Shaping a minibinder for a hemerythrin-like protein

A binder for this site has to cover a patch of nonpolar side chains on neighbouring helices while accommodating the charged and polar groups around it. The target is a hemerythrin-like domain-containing protein from Bacillota, and the binder is a 73-residue minibinder.

Target sequence, possibly one domain of the protein: MYGIEILVDEHDKILLFIDKMEKICMEILQGGDVPVSIFRQGILFIRNFADSHHHKKEEEILFKYMIENLGGLANKLVKNGMLVEHDLARLHVMQLEKALNEYERINSVKNKLDIIGNMMSYIYILRRHIEKENTVVYIFAENNLSKKIKEEINIKTRLIEEKAKNEELLKPYEKFLTRLAT

Starting binder: SPLRLPEGRLEEDELIDLFFDVAKRLKNGELSIDEIERVIRFLKRQNIGRNSPLVNWAISAFEKALREARRRQ

All structures and outcomes here are computed rather than measured, with each change in binding reflecting how a structure prediction model rates that mutant's interface.

At the start, the binder meets the target through Glu12, Asp13, Ile16, Phe20, Lys24 and Lys27 on helix 1, and Leu54 and Trp57 on helix 3. Every mutation is in the binder. Each mutant is made from, and compared with, the parent sequence, meaning the best design so far. Only a mutant predicted to bind better replaces it.

What happens when Ile16Trp and Phe20Glu are made together on helix 1?

Result: The pair is predicted to impair binding. In the parent sequence, Ile16 rests on the target's Leu73, Lys76 and Leu77, and Phe20 on its Leu77, Met82, Lys132, Val136 and Val137. The mutant cannot be placed reliably. Crowding by tryptophan, a charge facing nonpolar surface, or both could be responsible.

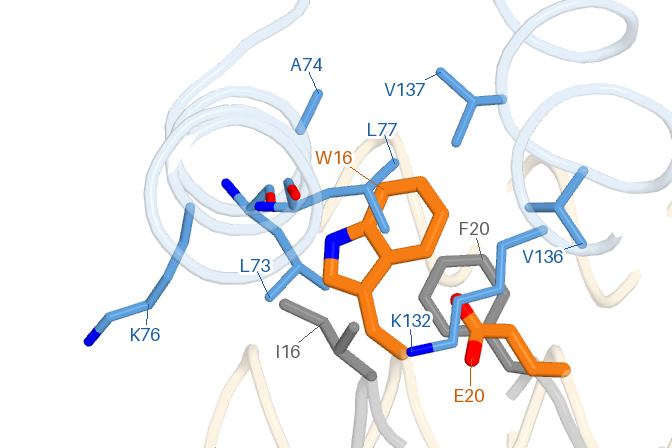
Ile16Trp and Phe20Glu are overlaid on the parent pose, with old side chains gray, new ones orange, and target Leu73, Ala74, Lys76, Leu77, Lys132, Val136 and Val137 blue. Throughout, dashed lines are the polar contacts of just the one model drawn; the text counts only contacts that most of the models share.

How does Trp57Phe, on helix 3, fare?

Result: Predicted binding is about the same, so Trp57 stays. Both rings lie against the target's Ile139, Phe140 and Asn143, and binder Pro53 gains packing on target Phe140. A smaller aromatic ring seems able to do the same job.

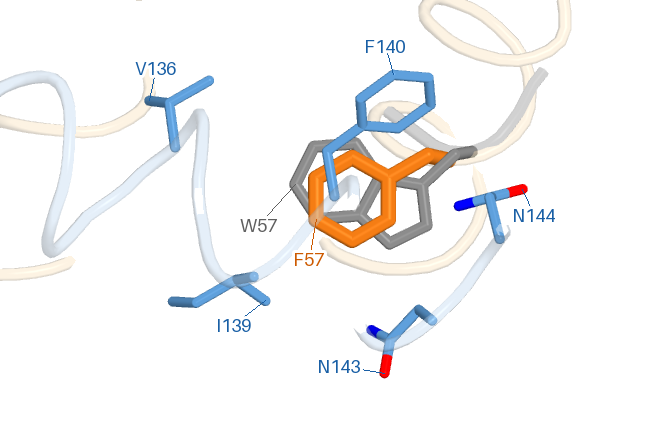
Trp57Phe is shown with target Val136, Ile139, Phe140, Asn143 and Asn144.

What do Glu12Leu and Leu54Ala do in combination?

Result: They are predicted to impair binding. Glu12 forms a salt bridge with target Lys76 and touches target Leu73, while Leu54 sits against the target's Leu73 and Phe140. No dependable bound arrangement emerges for the mutant. It loses a charge and some nonpolar bulk at once, so the two costs cannot be separated.

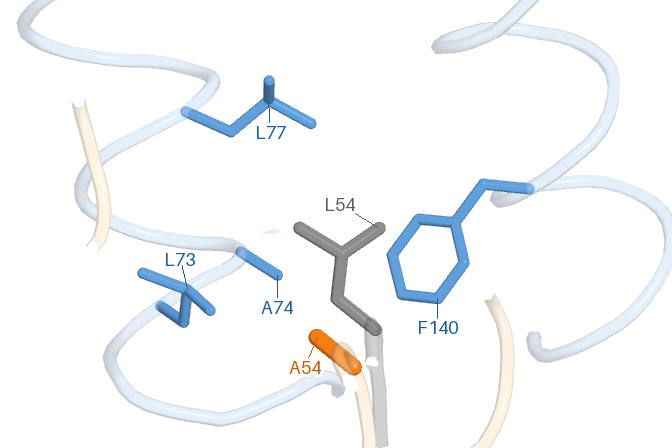
Leu54Ala is overlaid on the parent pose beside target Leu73, Ala74, Leu77 and Phe140.

What is the effect of Pro53Ile, on helix 3?

Result: This mutation is predicted to improve binding, and it joins the parent sequence. Proline only grazes the target's Leu70, Phe140 and Asn144, whereas isoleucine packs against all three. Its branched hydrocarbon side chain probably fills space that the compact proline ring leaves open.

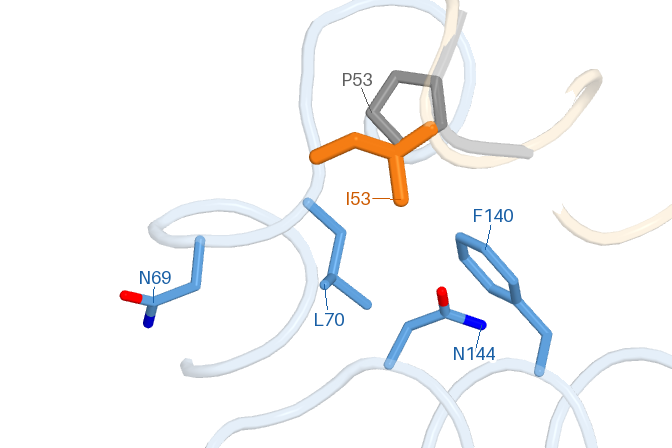
Pro53Ile is shown with target Asn69, Leu70, Phe140 and Asn144.

How does the interface respond to Glu12Gln?

Result: The change is predicted to impair binding severely. Glutamate lies against the target's Leu73 and Lys76, pairing with the lysine's positive charge, but the glutamine mutant has no convincing position on the target. Glutamine is similar in size but neutral, which points to the lost charge as the cause.

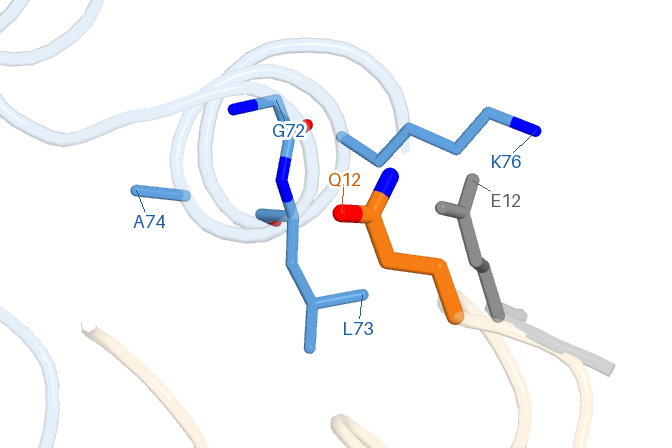
Glu12Gln is overlaid on the parent pose beside target Gly72, Leu73, Ala74 and Lys76.

What follows from Trp57Met?

Result: Methionine here is predicted to impair binding greatly. In the current parent sequence, Trp57 covers the target's Val136, Ile139, Phe140 and Asn144, while the mutant's placement is uncertain. Since phenylalanine is tolerated, a flat, rigid ring may suit this surface better than a flexible nonpolar chain.

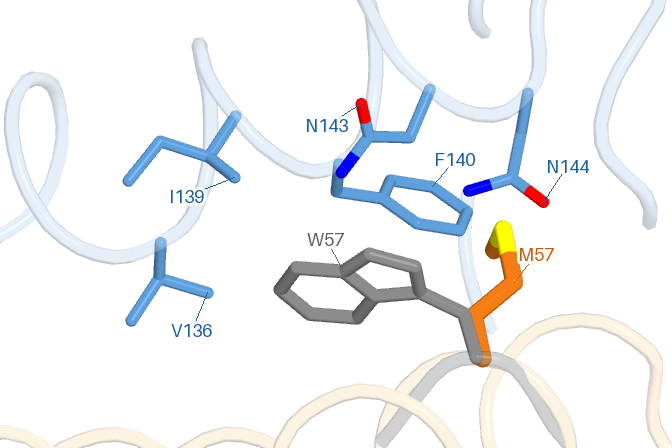
Trp57Met is overlaid on the parent pose beside target Val136, Ile139, Phe140, Asn143 and Asn144.

What does Glu12Asp do?

Result: It is predicted to improve binding greatly, and Asp12 is carried forward with Ile53. Aspartate keeps the packing against the target's Leu73 and Lys76 and the salt bridge to that lysine, so the contacts alone do not explain the gain. Being one carbon shorter, it may hold the same charge in place with less flexibility.

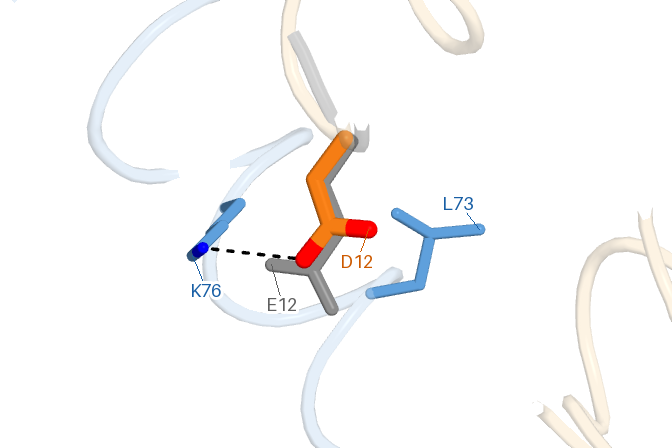
Glu12Asp is shown with target Leu73 and Lys76.

How does Ile16Met compare with the parent sequence?

Result: The mutation is predicted to impair binding. Methionine still reaches the target's Leu73 and Leu77 but no longer its Lys76. Binder Asp13 also loses its hydrogen bond to target Asn80, and binder Phe20 its contact with target Met82. Isoleucine's compact, branched shape may seat helix 1 better.

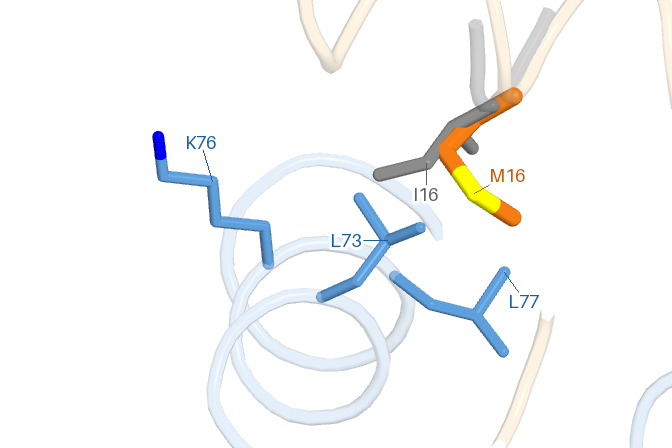
Ile16Met is shown with target Leu73, Lys76 and Leu77.

What happens with Leu54Tyr?

Result: Tyrosine is predicted to impair binding sharply. Leu54 now nestles among the target's Leu73, Leu77 and Phe140, and the mutant yields no trustworthy complex. One possible reason is that tyrosine's hydroxyl finds neither room nor a hydrogen-bonding partner among these nonpolar side chains.

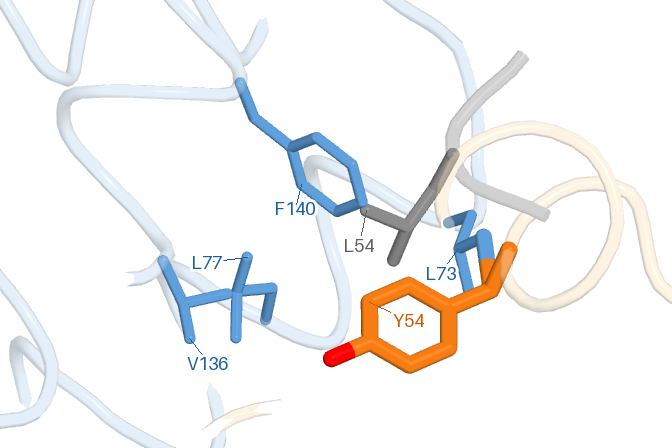
Leu54Tyr is shown with target Leu73, Leu77, Val136 and Phe140.

What comes of pairing Leu18Glu with Ile53Arg?

Result: Together they are predicted to impair binding. Position 18, on helix 1, has no consistent target contact before or after. Arg53 keeps the target's Leu70 and Asn144 as neighbours and hydrogen bonds to the backbone of its Asn69, but loses its Phe140. Binder Asp13 gains packing on target Asn80. The lost nonpolar contact may outweigh these additions, though Glu18 could also affect the binder's own fold.

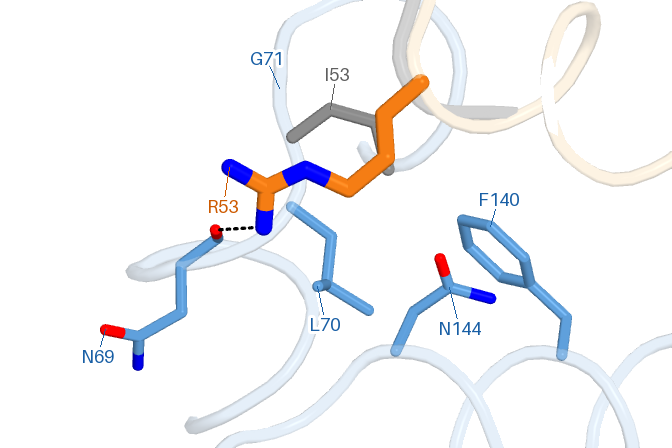
Ile53Arg is shown with target Asn69, Leu70, Gly71, Phe140 and Asn144.

How does Phe20Gln fare?

Result: It is predicted to impair binding severely. The phenylalanine ring spans the target's Leu77, Met82, Lys132, Val136 and Val137, and with glutamine the binder cannot be positioned with any certainty. A smaller, polar amide is probably poor cover for this largely hydrophobic patch.

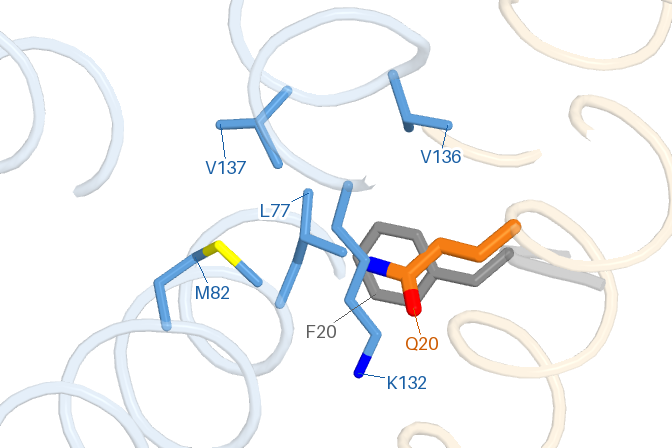
Phe20Gln is overlaid on the parent pose beside target Leu77, Met82, Lys132, Val136 and Val137.

What is the effect of Leu54Val?

Result: Valine is predicted to impair binding greatly. It retains the target's Leu73 and Phe140 but trades its Leu77 for Ala74. Elsewhere, binder Lys24 loses its salt bridge to target Glu131, and binder Ser52 and Ile53 lose touch with target Leu73 and Leu70, respectively. The shorter side chain seems to underfill the site and shift the binder.

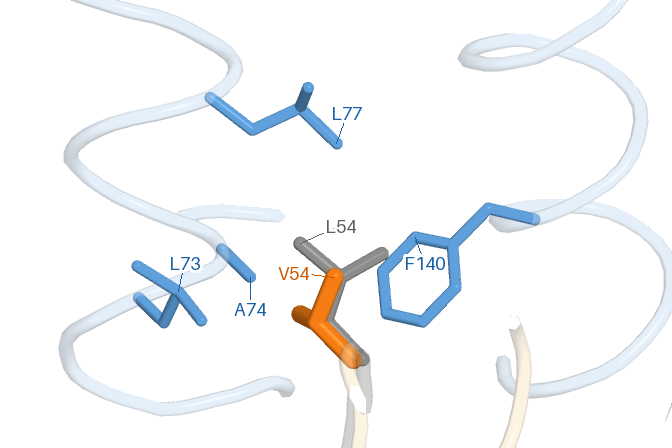
Leu54Val is shown with target Leu73, Ala74, Leu77 and Phe140.

What do Phe19Ile and Trp57Asn do together?

Result: This combination is predicted to impair binding. On helix 1, Ile19 touches target Val136 as Phe19 does. Asn57 keeps contact with the target's Phe140 and hydrogen bonds to its Asn143 and Asn144, but gives up its Ile139. Also lost are the Asp13 hydrogen bond to target Asn80, the Lys24 salt bridge to target Glu131 and the Ile53 contact with target Leu70. The new hydrogen bonds may not make up for the missing ring, although neither mutation is tested alone.

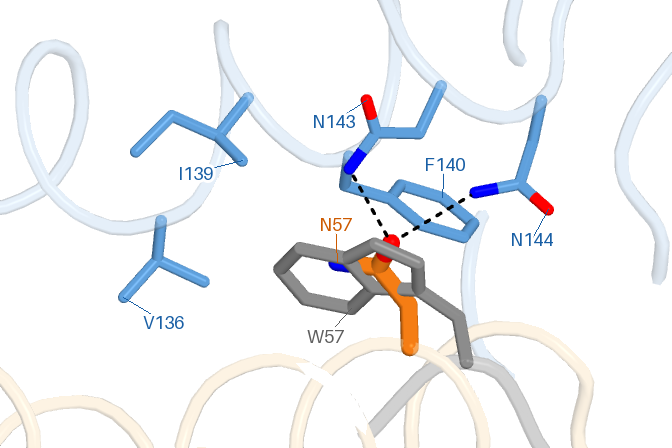
Trp57Asn is shown with target Val136, Ile139, Phe140, Asn143 and Asn144.

How does the binder respond to Asp12Gly with Ser52Thr?

Result: The two are predicted to impair binding sharply. Asp12 and the loop residue Ser52 both touch target Leu73, and Asp12 pairs with target Lys76. Where the mutant would sit is unclear. Loss of the charge would fit the Glu12Gln result, but glycine may also loosen helix 1, and threonine's share is unknown.

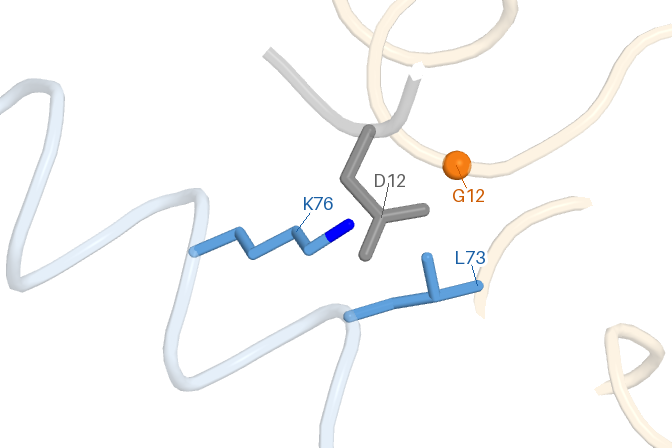
Asp12Gly is shown with target Leu73 and Lys76.

What happens when Asp12Phe accompanies Phe20Leu?

Result: These mutations are predicted to impair binding severely, and no reliable complex is modelled. One removes the acid that pairs with target Lys76. The other replaces the ring that reaches from target Leu77 to target Val137 with a smaller side chain. Either or both could account for the drop.

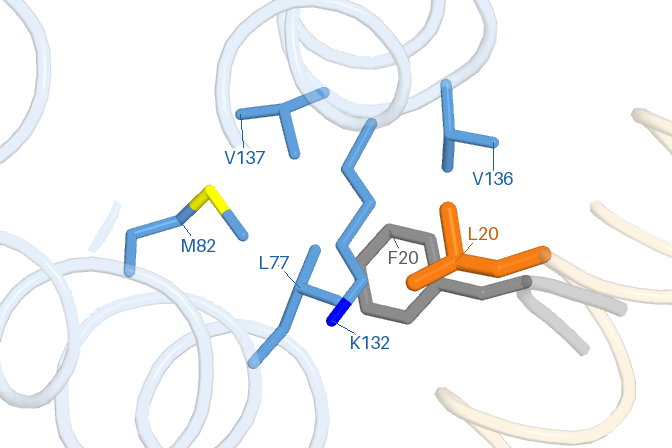
Phe20Leu is overlaid on the parent pose beside target Leu77, Met82, Lys132, Val136 and Val137.

What does Lys24Tyr, on helix 1, change?

Result: Binding is predicted to stay essentially level, and the parent sequence keeps Lys24. Tyrosine still leans on target Glu131 but cannot form lysine's salt bridge with it. That charge pair apparently adds little, or the ring's packing compensates.

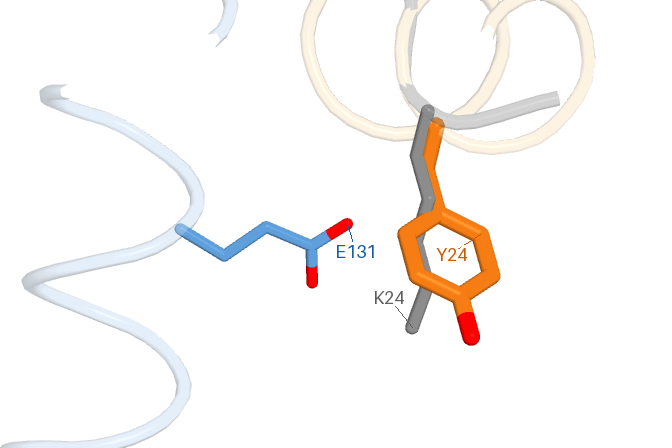
Lys24Tyr is shown with target Glu131.

What comes of combining Phe19Ile with Leu54Phe?

Result: The pair is predicted to improve binding, and both mutations are kept. Phe54 holds leucine's contacts with the target's Leu73, Leu77 and Phe140 and adds its Val136, which position 19 no longer steadily touches. Binder Trp57 trades target Asn144 for Asn143, while the Asp13 hydrogen bond to target Asn80 and the Phe20 contact with target Met82 disappear. Fuller packing by Phe54 is a plausible explanation, but no mutant separates it from Ile19.

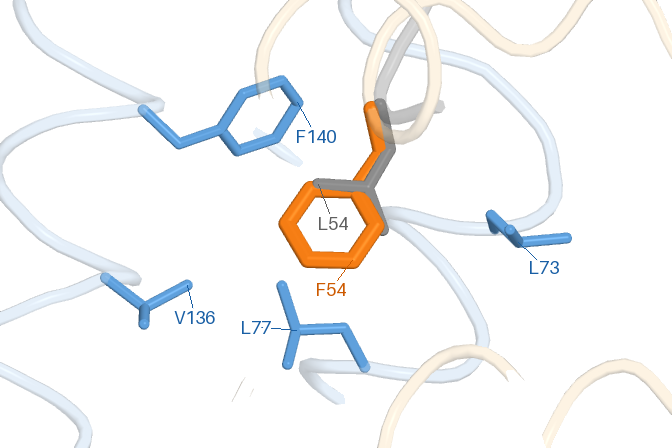
Leu54Phe is shown with target Leu73, Leu77, Val136 and Phe140.

The best design overall carries Glu12Asp, Phe19Ile, Pro53Ile and Leu54Phe. Its interface is modelled with confidence, and it is predicted to bind far better than the starting binder.

Final binder: SPLRLPEGRLEDDELIDLIFDVAKRLKNGELSIDEIERVIRFLKRQNIGRNSIFVNWAISAFEKALREARRRQ

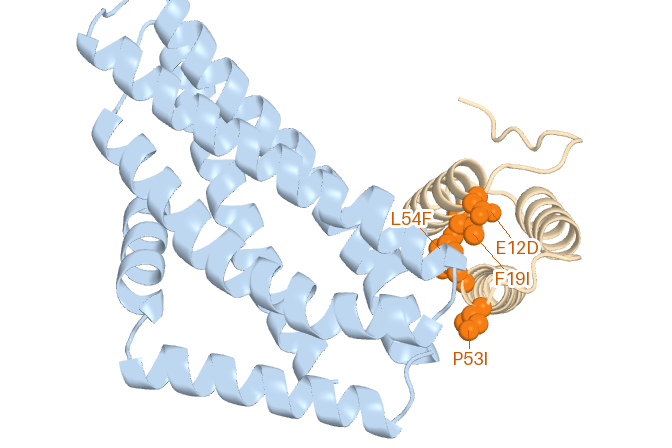
The whole final complex is shown with the target pale blue, the binder pale orange and the side chains that differ from the start as orange spheres.

For this target, the predictions favor a closely fitted hydrophobic face with an acid at its edge. On binder helix 1, that means a negative charge at position 12 facing target Lys76, with aspartate much preferred to glutamate. It also means isoleucine at 16, against the target's Leu73 and Leu77, and phenylalanine at 20, over its Leu77, Val136 and Val137. Position 24 is more forgiving, accepting lysine or tyrosine. In the final design, Lys24 touches target Glu131 without a salt bridge and lies near the like charge of target Arg128.

On binder helix 3, the predictions favor three hydrophobic side chains around target Phe140: isoleucine at 53, phenylalanine at 54 (tested only alongside Ile19) or otherwise leucine, and an aromatic ring at 57. They argue against neutralizing position 12, putting a polar group at 20, using methionine at 16 or 57, and either shrinking position 54 or giving it tyrosine. Both mutants that exchange nonpolar packing at 53 or 57 for hydrogen bonds are also predicted to bind less well, though each carries a second mutation.